# Minibinder design against a Halobacteriales UspA domain protein

Target, a UspA domain protein from Halobacteriales: MAIETLLAAIGPNDGSRTDELIDAVVDIVEPTDASVVLLHVFSETAYRAGIEEAGFDPDAPPSPGELASRLAGVDAVAAALGDSGLEYDIVGEIGDEKETILRVAGDTDADLLCVSGRKRSPTGKAVFGSTVHELMMDAPCPVLFVREGLSGDAGTAD

Starting binder: SLDIRVFITDKRVVIVYDPGRKLIVVALRIPKDAKPPKTEEEKRALVRERLRRYEELLKVISARMFREALSGVPDPDSGLEIEVIEDNEPLN

Structure prediction before any mutation:
């Protein structure tokens, strides 16, 4: 079965921690011609803080998608896709992270949901945060998890 | 030996690729009305069916997983060892 739509859910990390996700997304999209949706979900509080930090006019706030495009992690994935000549759409949403990711996966008819995260890996067992676990169990499609790249604190995870 | 393990929960067939520091996990759906497999033969059949269902996706993902050193997606007929992980605890 060919993949037509890849949904990548990108957290609020800085761009230096997205290398593994970038590599996974590019490696999948290049041979498949899949459409890529880059999704970031804001809490209401994070959206308002982001508007203020970015200096937007409070009387003409940006759409969630416009604000998402300015996040370092989203920008890093988008730049890598663009540098490879691959097409993508950036989607920003406000709401509960798990519920929103699952809804967007359904709305876009995603064939694959890609997520990343930090984990401590006891021997023989993977340990995830509750949101990643719930996405793996509840998504309407296969889920691919890749470990976030480490920056500055590589020794603590090991 | 391969750094690939396959687990079965009540909702997913979970493929874990861990060649040291590069952890990759793929969670494939099990139909909601499927009966849990009871025998090793039934477990292998479920895994084979799920791998075949998503064969093209897994080929693309496995190229990523094995680029530097490895031979590809696990062969269900190779005697792969399968563990059933409790739904409440498998990945958490």
């Amino acid at each position: 079965m060919a993949i037509e739509t890849l949904l990548a859910a990108i957290g609020p990390n800085d761009g230096s921690r997205t290398d593994e996700l970038i590599d996974a997304v590019v490696d999948i999209v290049e041979p498949t011609d899949a459409s890529v949706v880059l999704l970031h979900v804001f809490s209401e509080t994070a959206y308002r803080a982001g508007i203020e930090e970015a200096g937007f006019d409070p009387d003409a706030p940006p759409s969630p998608g416009e604000l998402a495009s300015r996040l370092a992690g989203v920008d890093a994935v988008a730049a890598a896709l663009g540098d490879s000549g691959l097409e993508y759409d950036i989607v920003g949403e406000i709401g509960d992270e798990k519920e929103t990711i699952l809804r967007v996966a359904g709305d876009t008819d995603a064939d694959l949901l890609c997520v990343s995260g930090r984990k401590r890996s006891p021997t023989g067992k993977a340990v995830f945060g509750s949101t990643v676990h719930e996405l793996m169990m509840d998504a309407p499609c296969p889920v691919l998890f890749v470990r976030e790249g480490l920056s500055g604190d590589a020794g603590t995870a090991d | 030996s391969l750094d690939i393990r396959v687990f079965i929960t009540d909702k997913r067939v979970v493929i874990v690729y861990d060649p040291g520091r590069k952890l990759i996990v793929v969670a494939l759906r099990i139909p909601k009305d499927a009966k849990p497999p009871k025998t090793e033969e039934e477990k292998r059949a479920l895994v084979r069916e799920r791998l075949r269902r998503y064969e093209e996706l897994l080929k693309v993902i496995s190229a990523r997983m094995f680029r530097e050193a490895l031979s590809g997606v696990p062969d269900p007929d190779s005697g792969l060892e399968i563990e059933v992980i409790e739904d409440n605890e498998p990945l958490n």

All structures and effects on binding described here came from computer models and were not tested by experiment.

1. This variant examined V25→G, which was predicted to diminish binding greatly. In the binder's third strand, V25 had paired its backbone with target F145 and rested its side chain against target F128, M136 and F145. The variant could not be placed reliably on the target. Glycine probably left that hydrophobic patch uncovered and made the strand more flexible.

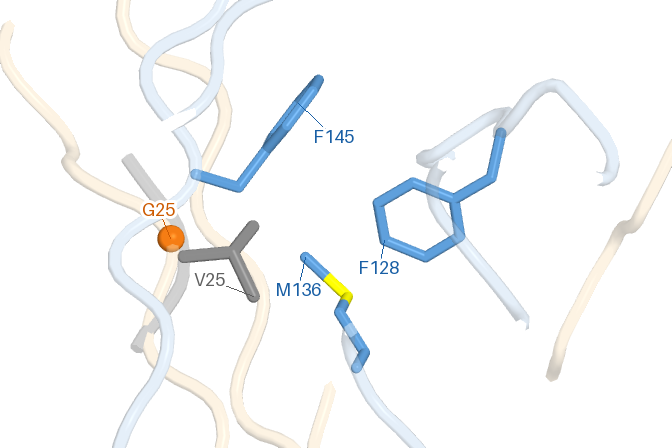
V25→G beside target F128, M136 and F145, with the old side chain in gray, the new one in orange and target residues in blue. Only one of the repeated predictions is pictured each time, with dashes for its possible hydrogen bonds; some don't hold up in repeat predictions, and the text doesn't count them.

2. The swap modeled here was K22→Y, and it appeared to impair binding severely. The loop lysine had only grazed target E20, whereas the tyrosine lay against target L144. The binder shifted, gaining other hydrophobic contacts, but its K11 lost both target M137 and a salt bridge to target D138, and its R12 lost side-chain contact with target M136. Accommodating the ring seemed to cost more elsewhere than it gained locally.

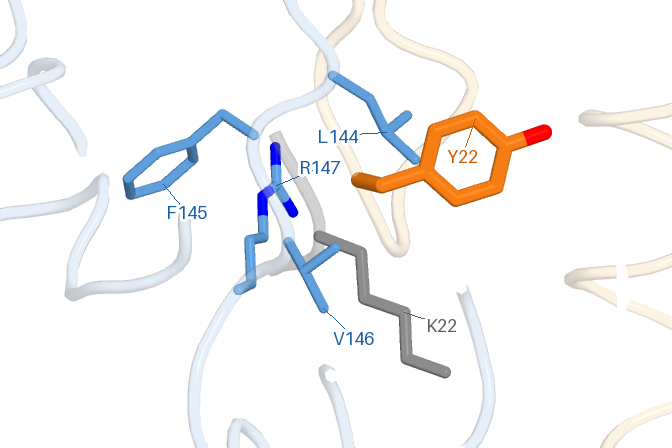
K22→Y near target L144, F145, V146 and R147, with the old binder laid onto the new pose.

3. L23→S was strongly unfavorable for predicted binding. From the loop before the third strand, L23 had touched target K119, F145 and R147 and formed a backbone hydrogen bond with R147. No dependable complex emerged with serine, which was probably too small and polar to cover the aromatic ring and the long aliphatic stems around it.

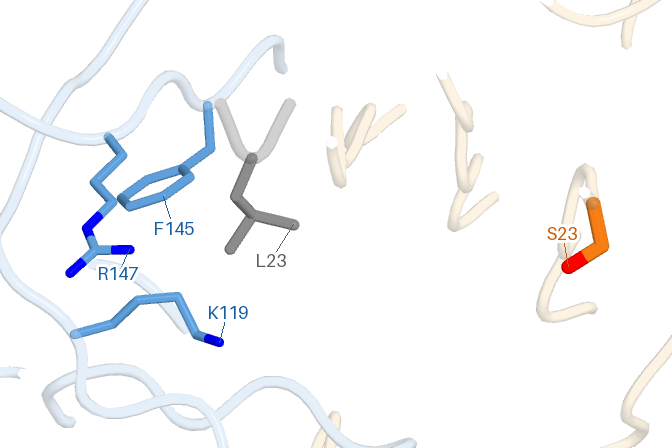
L23→S near target K119, F145 and R147, with the variant laid onto the earlier pose.

4. Here V25→G was examined together with L91→F, and predicted binding fell sharply. Both V25 and L91, in the binder's C-terminal loop, had contacted target F128, and the variant's position on the target was uncertain. Since the glycine alone had done similar damage, little could be learned about the phenylalanine.

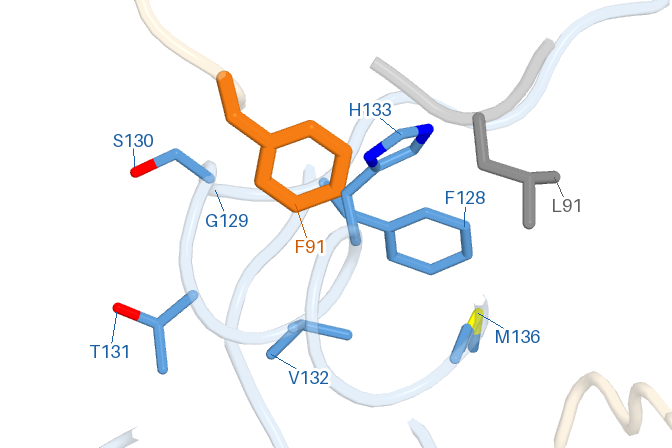
L91→F near target F128, H133 and M136, with the variant laid onto the earlier pose.

5. Modeled next was L23→K, which appeared to weaken binding drastically. No trustworthy arrangement replaced the leucine's contacts with target K119, F145 and R147. Lysine had length to offer, but it lacked leucine's branched hydrophobic end and would have brought a positive charge near two basic residues.

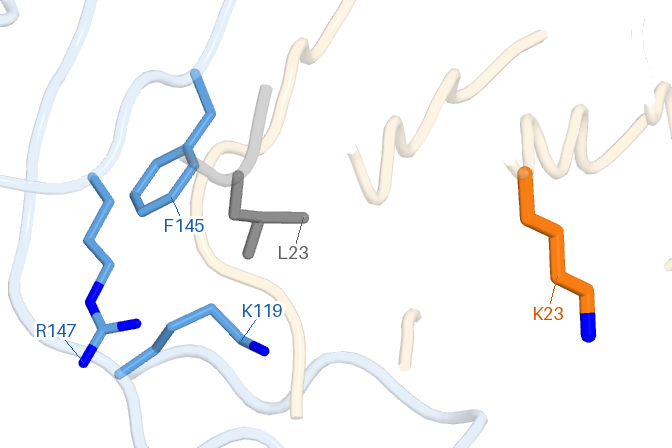
L23→K near target K119, F145 and R147, with the variant laid onto the earlier pose.

6. A27→Q was predicted to be highly unfavorable. This third-strand alanine had sat against target M136 while its backbone bonded to target V143. The model could not settle on a binding mode for the variant, suggesting that a longer, polar side chain had no room where the strands paired.

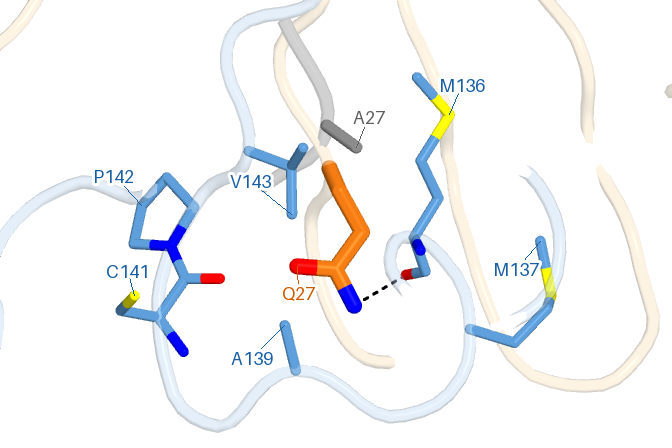
A27→Q near target M136, P142 and V143.

7. This variant tested R12→G, and expected binding was greatly reduced. From the binder's second strand, R12 had lain along target M136 and M137 and hydrogen-bonded to the backbone of target M136, M137, A139 and C141. Arginine suits the exposed carbonyls at the end of a helix, and glycine could supply none of those side-chain bonds. This probably explained why no reliable complex was found.

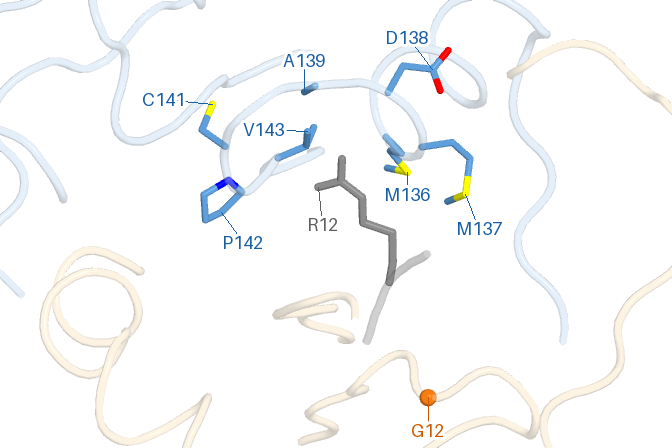
R12→G near target M136, M137, A139 and C141, with the variant laid onto the earlier pose.

8. The swaps modeled here were L57→F and L91→K, and they appeared to impair binding heavily. L57, in the binder's helix, had nestled among target I3, L112 and P142, while L91 had covered target F128. The variant had no well-defined placement. Crowding by the ring or a charge against F128 could have been responsible, but neither swap was tested alone.

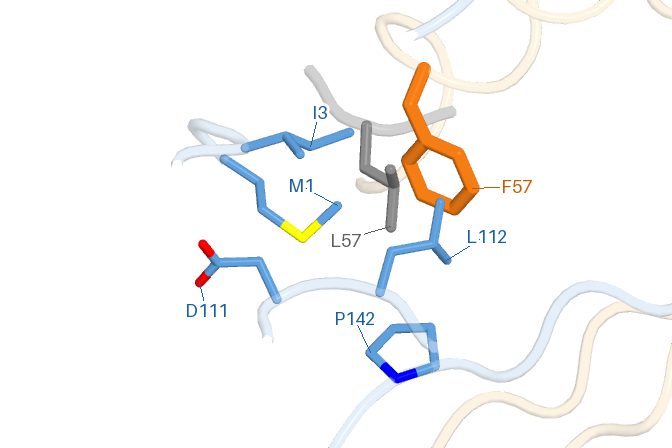
L57→F near target I3, L112 and P142.

9. Y54→W was markedly unfavorable in the prediction. At this helix position, tryptophan touched target M1 and P142 just as tyrosine had. However, the binder moved: its N92 reached target K125, and its R12 lost the bond to the backbone of target C141. The larger ring may have displaced the binder, though these modest changes did not fully explain the size of the loss.

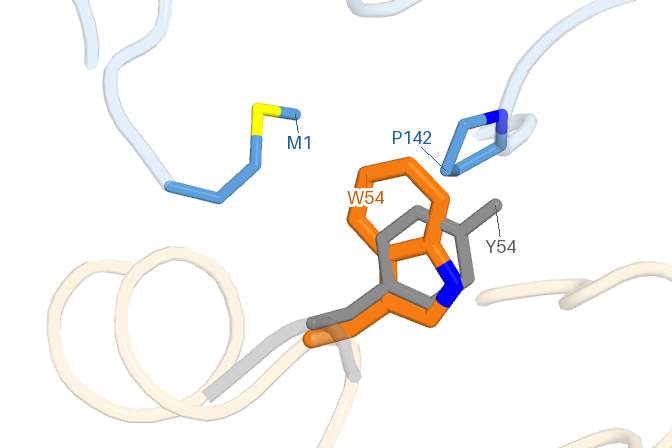
Y54→W beside target M1 and P142.

10. Here R29→L and R64→E were examined, and computed binding was much diminished. R29, in the third strand, had contacted target P140 and C141. R64, in the helix, had formed salt bridges with target E20 and D27 and touched target D23 and A24. The variant could not be positioned with confidence. Glutamate facing that acidic patch was a plausible cause, although the swaps were not separated.

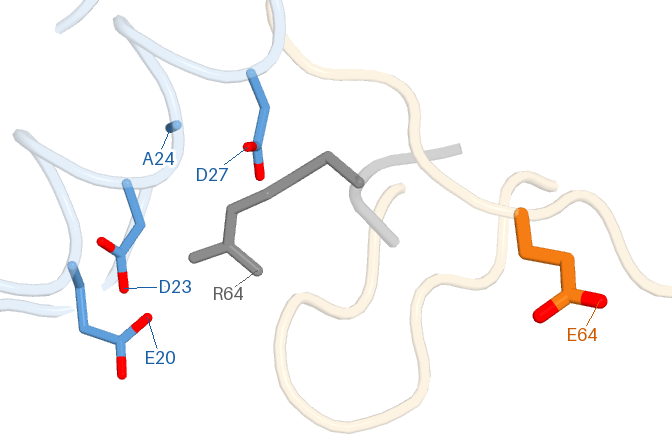
R64→E near target E20, D23, A24 and D27, with the variant laid onto the earlier pose.

11. This model carried E56→N, which appeared to impair binding. From the helix, E56 had rested on target M1 and hydrogen-bonded to the backbone of target M1 and A2. The shorter, neutral asparagine only brushed M1. Losing that hold on the target's N-terminus seemed to matter in this design, despite a new hydrogen bond between binder R21 and target R147.

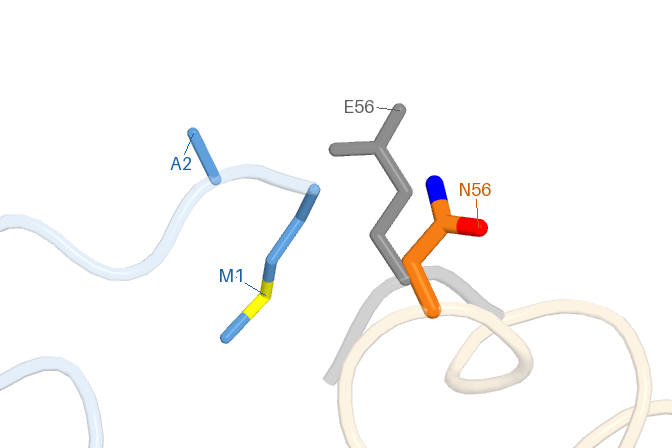
E56→N beside target M1 and A2.

12. R64→A with N92→L was favorable for predicted binding. Alanine gave up the arginine's salt bridges and sat against target D27 and I28, while the binder's last residue moved from target H133 to A126. In the shifted complex, binder T9 reached target M137, I61 reached target L112, and R21 bonded to target R147. Binder R12 lost its bond to target C141, and Y54 lost target M1. A smaller residue may have let the helix seat better, but neither swap could be credited alone. Both were kept, and this variant became the incumbent.

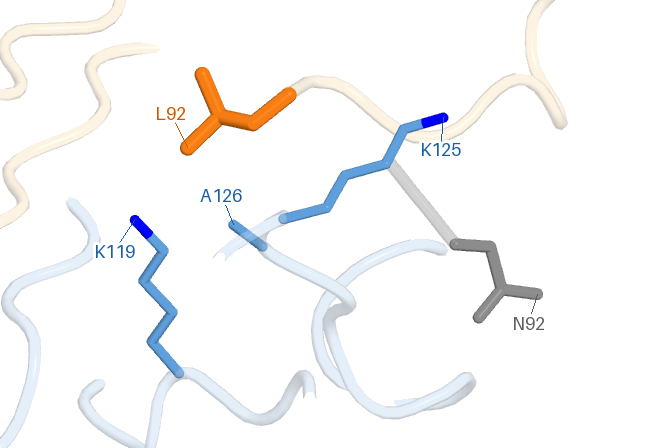
N92→L near target K119, K125 and A126, with the old binder laid onto the new pose.

13. Here R21→E was examined, and predicted binding was enhanced. This loop position kept its backbone hydrogen bond to target R147, and the only contact change was that binder L92 left target A126. The contacts therefore did not explain the gain, although a negative charge might have suited the neighborhood of target R147 better than a positive one. The swap was carried into the new incumbent.

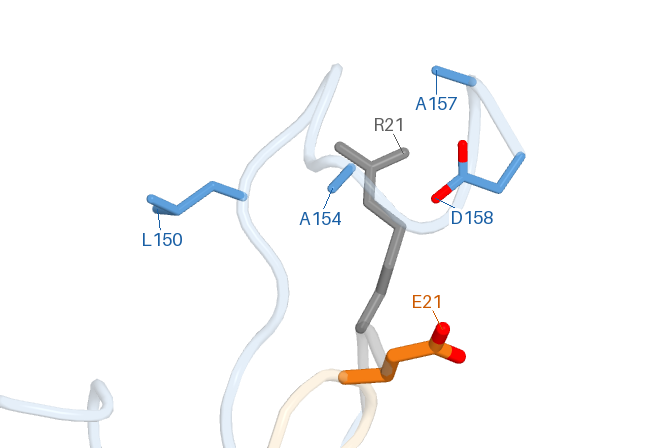
R21→E near target L150, A154, A157 and D158.

14. The pair modeled here was R29→L and E56→P, and it appeared to leave binding essentially unaffected. Leucine extended the arginine's contact with target P140 to C141 and P142. Proline touched target A2, replacing a glutamate that by now hardly reached the target. The binder shifted and its R12 lost side-chain contact with target M136, so gains and losses may have canceled. The incumbent was retained.

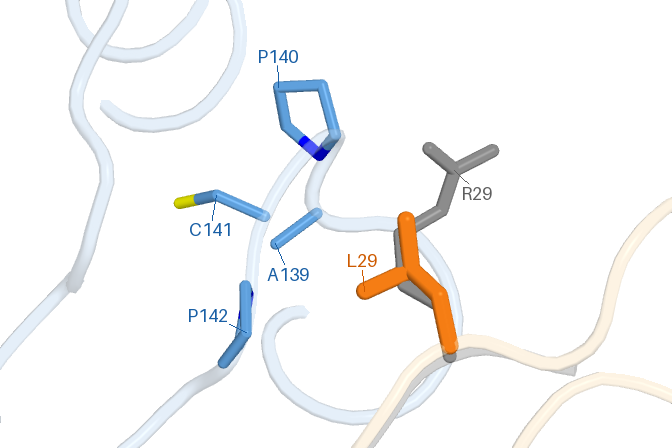
R29→L near target P140, C141 and P142.

15. V25→G with R29→L was strongly unfavorable in the model. No credible complex remained to replace the contacts of V25 with target F128, M136 and F145, or of R29 with target P140. The glycine was the likelier cause, since it had been damaging alone and the leucine had been tolerated in the previous variant.

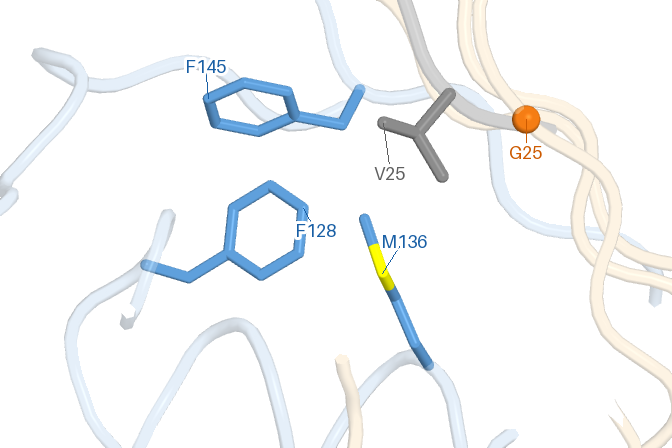
V25→G near target F128, M136 and F145, with the variant laid onto the earlier pose.

16. This variant examined V25→G with L92→N, and predicted binding was diminished. Glycine kept the backbone bond to target F145 but lost the valine's hydrophobic contacts. Asparagine only skimmed target G124, K125 and A126, whereas leucine had rested on target V127. Binder K22 gained target E20, and binder E21 lost its bond to target R147. Strand pairing evidently could survive without the valine, which pointed to its side chain as the missing contribution, though the swaps' shares were unresolved.

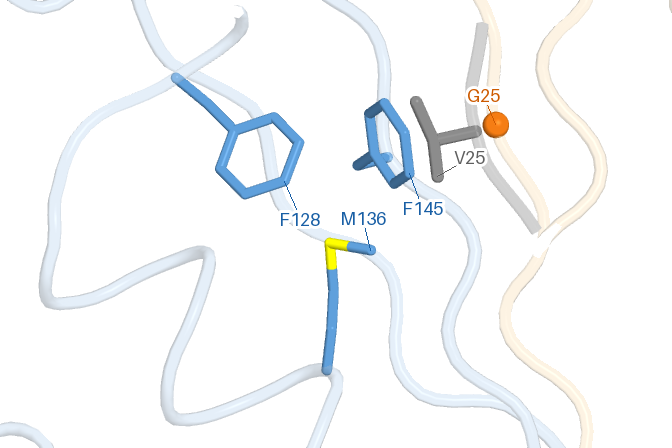
V25→G beside target F128, M136 and F145.

17. Modeled here were L23→W and V26→A, which appeared to impair binding greatly. Tryptophan kept target F145 and R147 and reached F128, but lost K119, V127 and the backbone bond to R147. Position 26, in the third strand, made little contact either way. The binder shifted, and although its I61 gained target L144, V25 lost side-chain contact with target F145, V60 lost target T32, and D87 lost its bond to target H133. The bulky ring probably disturbed the pairing, but a role for the alanine could not be excluded.

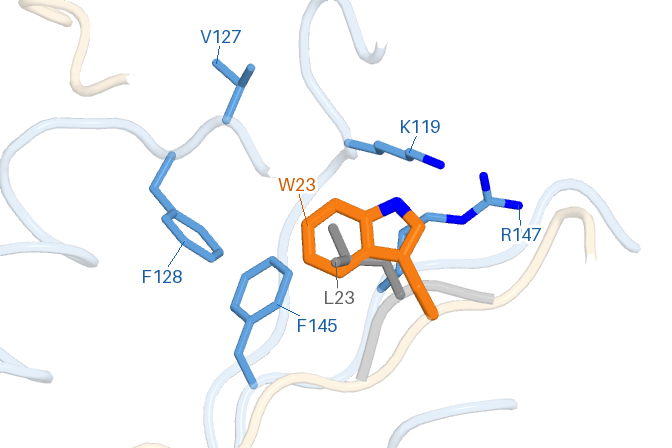
L23→W near target K119, V127, F128, F145 and R147.

18. Y54→F was very unfavorable for computed binding. Tyrosine had touched target P142, whereas phenylalanine made no consistent target contact. Binder D18 gained a salt bridge to target K119 and I61 reached target I28, but T9 lost target M137, R12 lost side-chain contact with target M136, and L23 lost its backbone bond to target R147. Together with the tryptophan result, this suggested that tyrosine's size and hydroxyl both mattered, although no target hydrogen bond explained the hydroxyl's role.

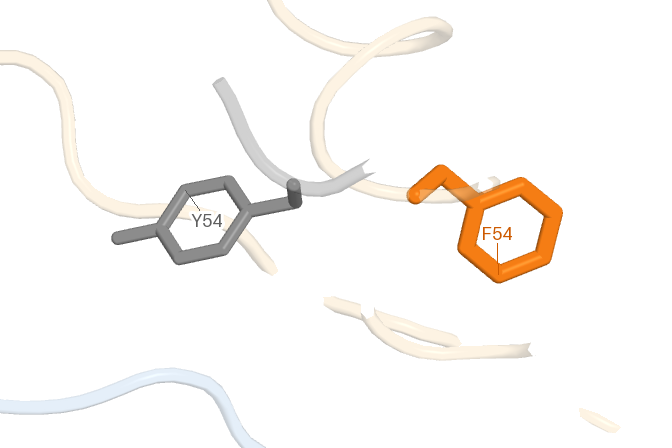
Y54→F, with the old binder laid onto the new pose and no target residue close enough to be drawn.

The best design was variant 13, which carried R21→E, R64→A and N92→L. It was predicted to bind far better than the starting binder, with a confidently modeled interface.

Final binder: SLDIRVFITDKRVVIVYDPGEKLIVVALRIPKDAKPPKTEEEKRALVRERLRRYEELLKVISAAMFREALSGVPDPDSGLEIEVIEDNEPLL

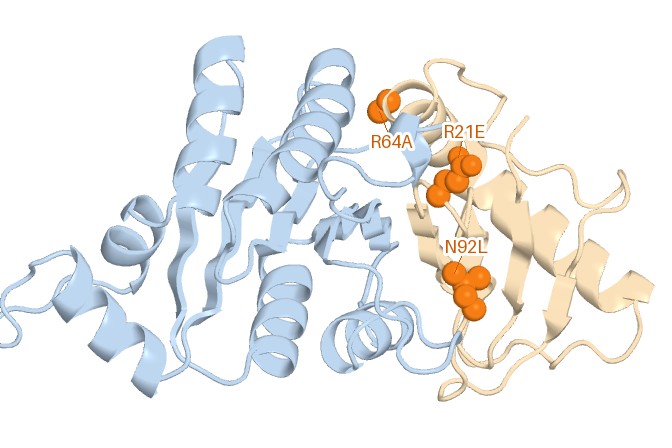
The whole final complex, with the target in pale blue, the binder in pale orange and the side chains that differ from the start as orange spheres.

The predictions favored a binder whose backbone paired with target V143, F145 and R147, supported by closely fitting side chains: leucine at binder position 23, valine at 25 over target F128, M136 and F145, and a small alanine at 27. Arginine at 12 held the backbone at the end of the target helix bearing M136 and M137, while binder K11 paired with target D138. On the binder's helix, the favored design had tyrosine at 54 against target P142 and leucine at 57 against target I3, L112 and P142. Glutamate at 21 was preferred to arginine, and alanine at 64 and leucine at 92 were favored as a pair.

The predictions argued against glycine at binder positions 12 or 25, small polar or positive residues at 23, glutamine at 27, tyrosine at 22, and either tryptophan or phenylalanine at 54. Tryptophan at 23, phenylalanine at 57, glutamate at 64 and lysine at 91 were also suspect, though each was seen only alongside another swap. Added bulk or a new local contact tended not to help when it disturbed the paired strand or R12.